User: The target is pyridoxine/pyridoxamine 5'-phosphate oxidase from Kineococcus radiotolerans.

Target sequence: MEDPAGRRVDYGDRRFDEHDLAPTPLAQFQAWYSDAVEAGVVEPNAMTVATAGADGVSARTVLLKAVDGRGFVFYTNQRSRKALAIAHDPRVALLFTWHGTHRQVAVRGTAEEVPRAETEAYFASRPYGSRIGAWVSEQSRTTPSAAALHEREAQLRERWPDTGSPDDVPTPPHWGGYLVRALEVEFWQGRTSRLHDRLVLVAADGPARLDDPAPWRTERRQP

Starting minibinder: QKSLSDITSPKAKQAYEEFQIFGPSMSEEQIKAFIEKLEKKGLTKEEIDAVLKYGLIRKEALKQ

Computed backbone of the complex, before any changes:
């Protein structure tokens, strides 16, 4: 069976050796993200975030919204269980699972809130419908009927009409970004031989910039 | 054409997300390469302009 665009690609037969690594964790992540997009992976920015709260460890899916030299950024309701867990203990893990390329990226690190101005800039950059949707959505325990959600959306669109301006909809006060600073970034390549490649970039002296080659040493780990 | 929501193709949506994620850290050369990639994938000029518009707003704001 051929992939989209007529290419024949079997990522399960690909080697991933140390000399294949890009110069930085950021460049390597971007290359694999691009491969996932080209292979038709659905929602390649979806990731599991594991957190350590007062009541134990929990995990859920969130969407990666930015990655740069500082680390990985996602946005969430700051009163959510995950946000309260980060306030309790900043240690987190991220996991990207790209089944279509037989790849995973795992991140171990710490989370912190991004500056409010950064959250507001990101919110303003979103399409109007997404900005309204952030106000409609509920992070918690019940989902009202489809009709109730539609009515709420209509009320918000009436309150904040779409004029084409990024300022049409204010940023919700408890909607905020979290930056995950990385201590380890693991690149996992599945193989048909079942001897999977696990190359881990480790920052020996604490969290390090993803766009700096210097602080990262490479370890190959057993499956 | 007031917003990206009027451009609903899967390719445009993925391009928007990709540029939002990586765009703030891209050099000018990387942005040019990204645009060329989108053109080869068949996005229209209008779709590409919309993708860039929202990502450049964020990139510019983060410079301050």

Expert: All structures and binding outcomes here are predictions, with no experiments behind them.

User: Judge the binder variant Y16V+Q20T+I21M+F22W: does predicted binding drop?

Expert: Yes, it drops sharply. Binder Met21 lacks isoleucine's contact with target Asn45 and its backbone hydrogen bond to target Val67. Binder Val16 loses target Pro127, and binder Thr20 trades a hydrogen bond for packing, while Trp22 keeps phenylalanine's partners. The losses may add up, but no single mutation can be blamed.

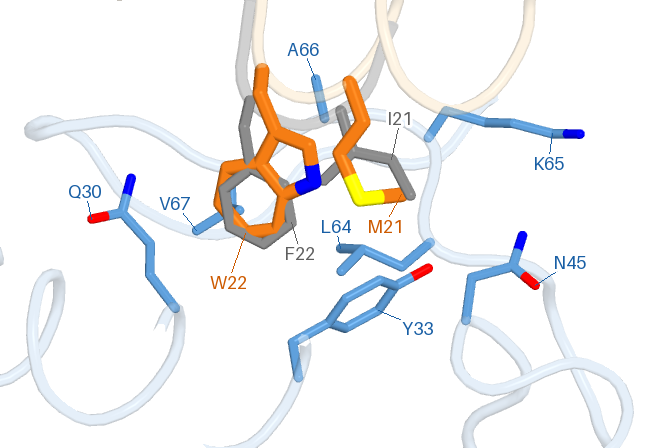
Binder I21M+F22W near target Tyr33, Asn45 and Val67, with old side chains gray, new ones orange and target residues blue. Only one of the repeated predictions is pictured each time, with dashes for its possible hydrogen bonds; the description keeps to bonds found in a majority of the models.

User: Say what S5E+E17T+S25A+A61L does to the interaction.

Expert: It tightens the predicted interaction, making this the best design so far. Binder Thr17 gives up a salt bridge to target Lys65 and rests against target Asn45. Binder Leu61 settles on target Ala121, which alanine only grazed. The binder's Glu5 makes little contact, and its Ala25 still meets target Asp68. Better packing may outweigh the lost charge pair.

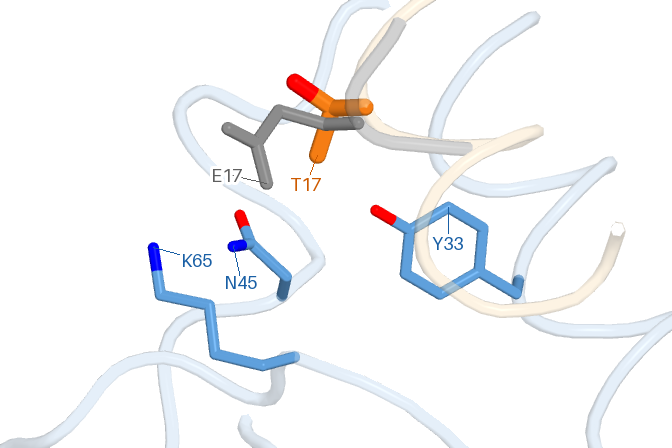
Binder E17T near target Tyr33, Asn45 and Lys65.

User: Building on that design, describe the predicted consequence of F22Y+K37Q+R58A briefly.

Expert: A large decline. No reliable bound arrangement emerges, so only the old contacts offer clues. Binder Ala58 removes a side chain that hydrogen-bonded to target Lys65's backbone and lay against target Tyr122 and Ser125. Binder Tyr22 adds a hydroxyl that may fit poorly beside target Phe29 and Val67.

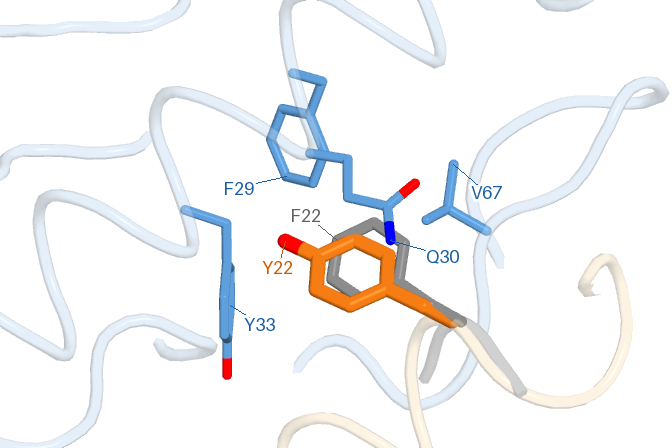
Binder F22Y, overlaid on the earlier pose, near target Phe29, Tyr33 and Val67.

User: Is F22M+K41R+R58H worse at binding than the best design so far?

Expert: No, they're predicted to be comparable, so it is not kept. Binder Met22 loses target Phe29. Binder Arg41 keeps the salt bridge to target Glu38 and adds a hydrogen bond to target Ser34, while binder His58 still meets target Tyr122 and Ser125. Gains and losses may cancel.

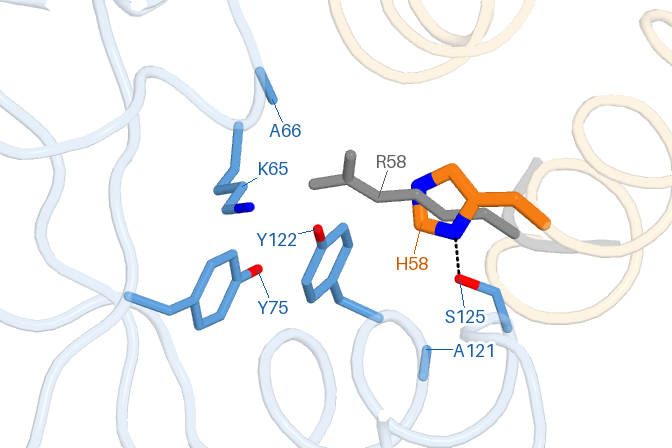
Binder R58H near target Lys65, Tyr122 and Ser125.

User: Does L4F+E18S+F22M+K37E leave binding intact?

Expert: No, it impairs predicted binding. Binder Phe4 preserves the contact with target Pro127, but binder Ser18 only brushes target Tyr33, and binder Met22 loses target Phe29 and Val67. Thinner packing around that tyrosine is a plausible cause.

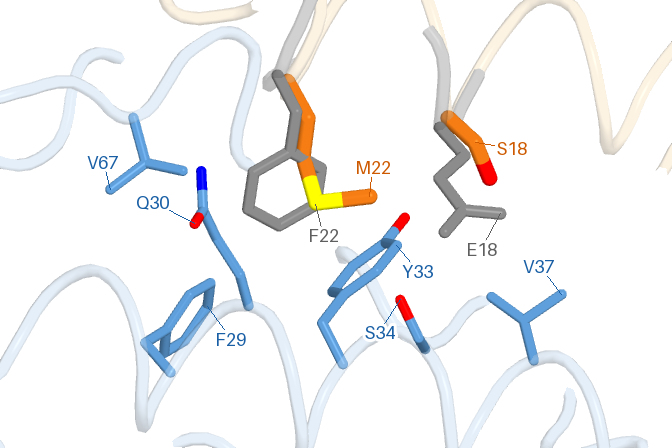
Binder E18S+F22M near target Phe29, Tyr33 and Val67.

User: Is T17V+Q20I+F22M+Y54W predicted to bind more strongly?

Expert: No, it appears to bind far more weakly. Binder Trp54 loses tyrosine's packing along target Ser125, Arg126 and Pro127. Binder Val17 hardly reaches target Asn45, and binder Met22 again misses target Phe29 and Val67. Losing contacts from two binder helices at once may explain the size of the drop.

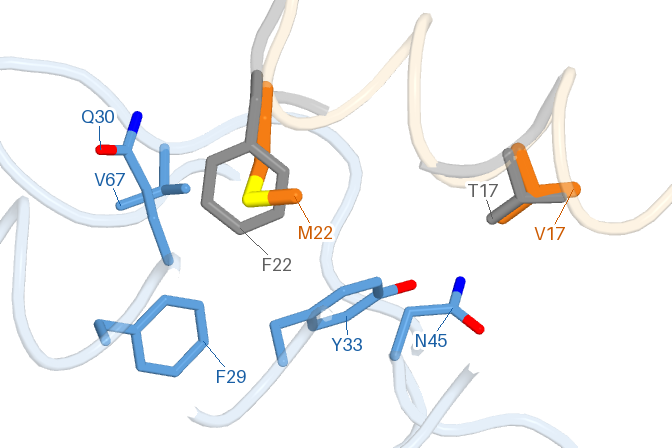
Binder T17V+F22M near target Phe29, Tyr33 and Asn45.

User: Judge E5G+F22L+Y54P+L62K: does binding drop?

Expert: No, it is predicted to hold steady, and the best design so far stays. Binder Leu22 loses target Phe29 and Val67, and binder Pro54 sheds most of tyrosine's contacts. A new salt bridge from binder Lys62 to target Glu118 may help compensate.

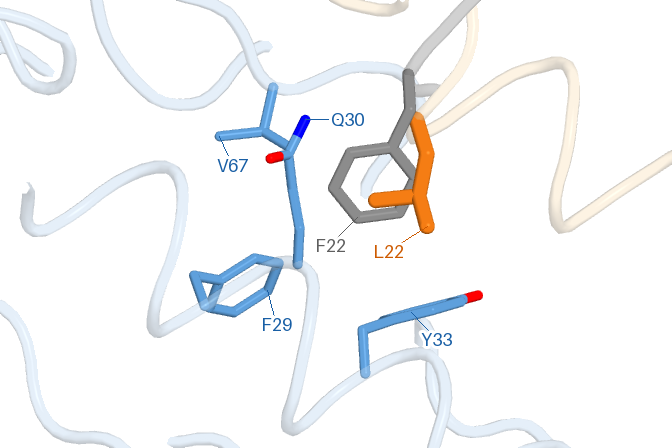
Binder F22L near target Phe29, Tyr33 and Val67.

User: Say what E5Y+E18D+F22L does to the interaction.

Expert: It loosens the modelled interaction. The binder shifts, and its Asp18 meets target Val37 instead of Tyr33. Binder Leu22 again lacks target Phe29 and Val67. Binder Tyr5 gains target Pro127, apparently too little to offset this.

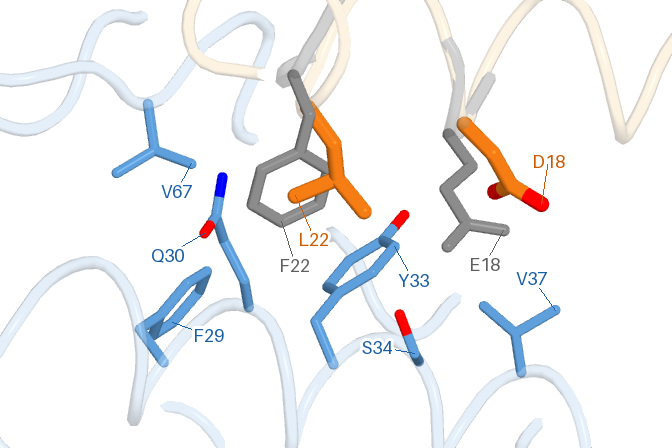
Binder E18D+F22L near target Tyr33, Val37 and Val67.

User: Describe the predicted consequence of E5S+I7S+Y16H+L61A.

Expert: Decline. Binder Ala61 only skims target Ala121, where leucine sat snugly. The other mutated positions have little or no target contact before or after, so the lost leucine is the likeliest cause, though this trial doesn't isolate it.

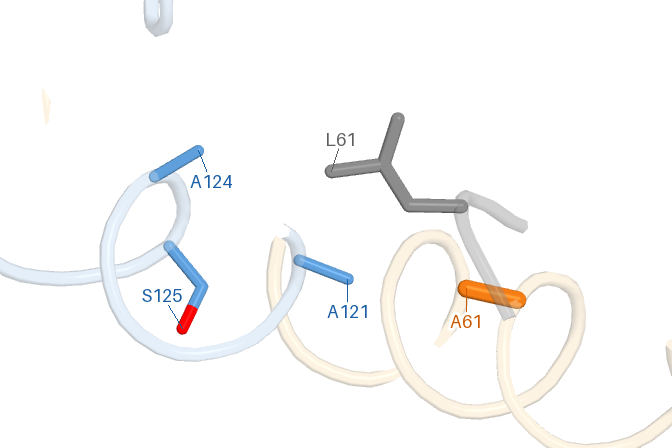
Binder L61A near target Ala121, Ala124 and Ser125.

User: Is S9N+Q20N+R58Y worse at binding than the best design so far?

Expert: No, it's predicted to be better, and all three mutations carry forward. Binder Tyr58 gives up arginine's hydrogen bond to target Lys65 but covers target Ala121 as well as Tyr122 and Ser125. Binder Leu61 now also reaches target Ala124 and Ser125. The two asparagines make little or no contact, suggesting that the ring's fit against this target helix matters most.

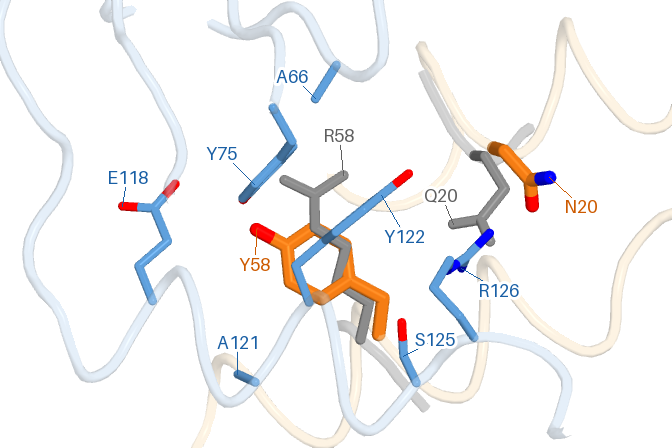
Binder Q20N+R58Y near target Ala121, Tyr122, Ser125 and Arg126.

User: Does N20W+A25Q+L61V leave binding intact?

Expert: No, it severely impairs predicted binding. Binder Trp20 gains contacts with target Tyr122, Ser125 and Arg126, but neighbouring binder Ile21 loses its backbone hydrogen bond to target Val67. The shorter binder Val61 loses target Ala124 and Ser125. The bulky tryptophan may gain its contacts at its neighbour's expense.

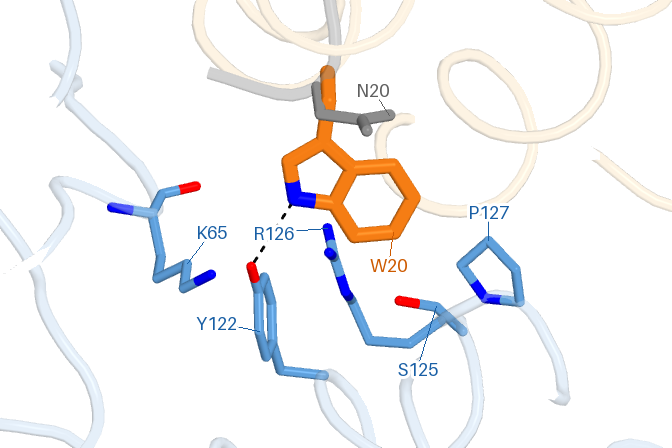
Binder N20W near target Tyr122, Ser125 and Arg126.

User: Is K11A+A33E+K63A predicted to bind more strongly?

Expert: No, it appears comparable and is not kept. None of these binder positions touches the target consistently, before or after, which probably explains why their charges matter little.

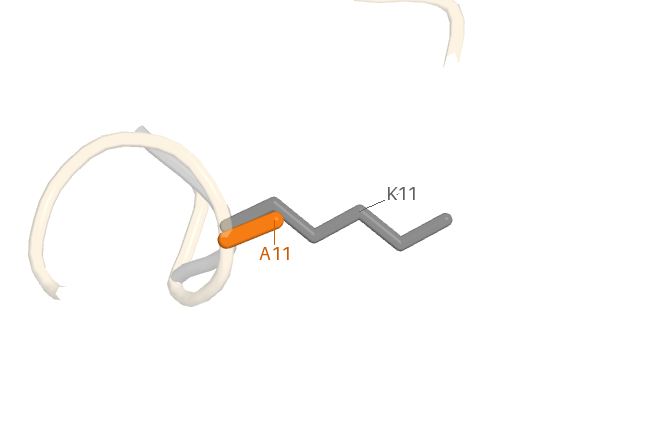
Binder K11A, with no target residue close enough to draw.

User: Judge Q1T+Y54M+Y58F+L61Q: does predicted binding drop?

Expert: Yes, it drops. Binder Met54 still packs but loses the backbone hydrogen bond with target Arg126. Binder Phe58 loses target Ser125, and binder Gln61 loses target Ala124 and Ser125. Binder position 1 stays out of contact, so poorer coverage of this patch is the likely cause.

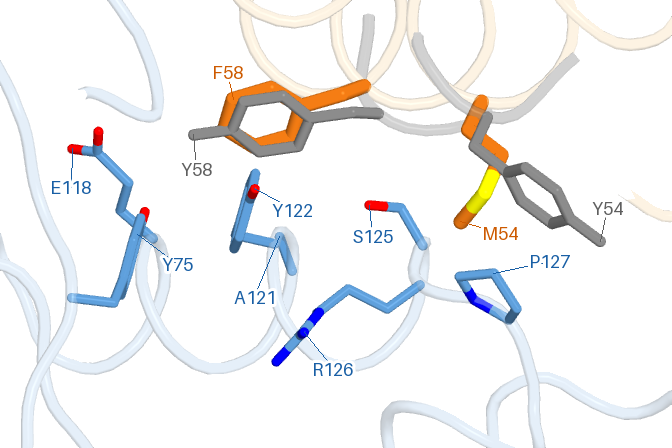
Binder Y54M+Y58F near target Tyr122, Ser125 and Arg126.

User: Say what F22L+I57N+L61F does to the interaction.

Expert: It loosens the predicted interaction. Binder Leu22 loses target Phe29 and Val67, and polar binder Asn57 leaves target Ser125. Binder Phe61 swaps target Ala124 and Ser125 for Ala117 and Glu118, so extra bulk seems to redirect its packing.

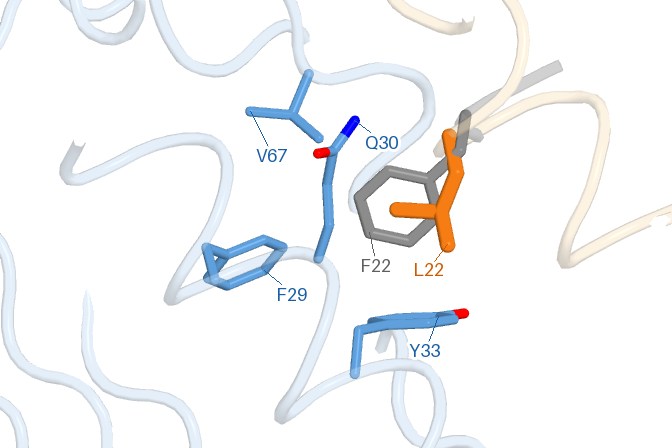
Binder F22L near target Phe29, Gln30, Tyr33 and Val67.

User: Describe the predicted consequence of Q1V+Q14D+Y16M+I21K briefly.

Expert: A large decline, with no dependable bound pose. Binder Ile21 was nestled among target Tyr33, Leu64, Ala66 and Val67, beside target Lys65, so a positive charge there is probably costly. The hydrogen bond from binder Gln14 to target Val41's backbone may also be lost.

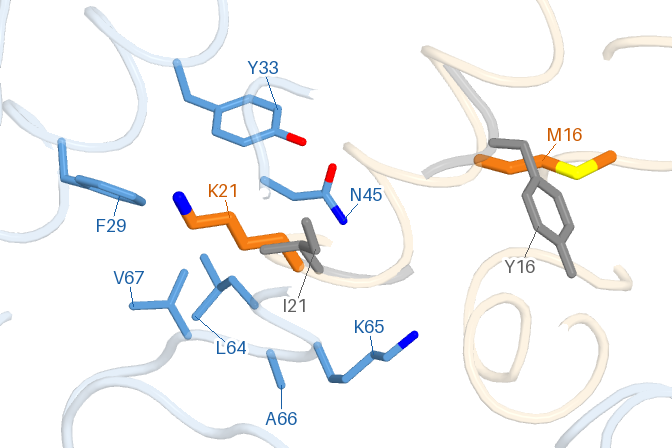
Binder Y16M+I21K, overlaid on the earlier pose, near target Tyr33, Leu64, Lys65 and Val67.

User: Which design is best overall, and what does this target want?

Expert: The best combines S5E+E17T+S25A+A61L with S9N+Q20N+R58Y. It has a confidently modelled interface and is predicted to bind far better than the start.

Final sequence: QKSLEDITNPKAKQAYTEFNIFGPAMSEEQIKAFIEKLEKKGLTKEEIDAVLKYGLIYKELLKQ

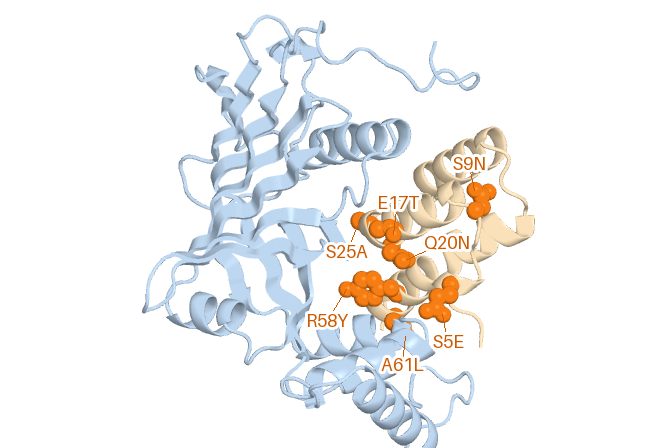
The final complex, with the target pale blue, the binder pale orange and side chains that differ from the start as orange spheres.

The predictions favor close packing on two patches, although mutations always come in groups, so individual roles are inferred. On the first, binder Ile21 lies between target Tyr33 and the stretch from Leu64 to Val67, hydrogen-bonding to that backbone, while binder Phe22 reaches target Phe29, Gln30, Tyr33 and Val67. Around this hydrophobic pair, the binder's polar Gln14, Thr17, Glu18 and Lys41 meet target Val41, Asn45, Tyr33 and Glu38, respectively.

On the second, target Ala121 to Pro127, the predictions favor tyrosines at binder positions 54 and 58, supported by aliphatic Ile57 and Leu61.

They disfavor binder variants with methionine or lysine at 21, tryptophan at 20, tyrosine or tryptophan at 22, or smaller, polar or aromatic replacements for Leu61. Variants with leucine or methionine at 22 at best break even.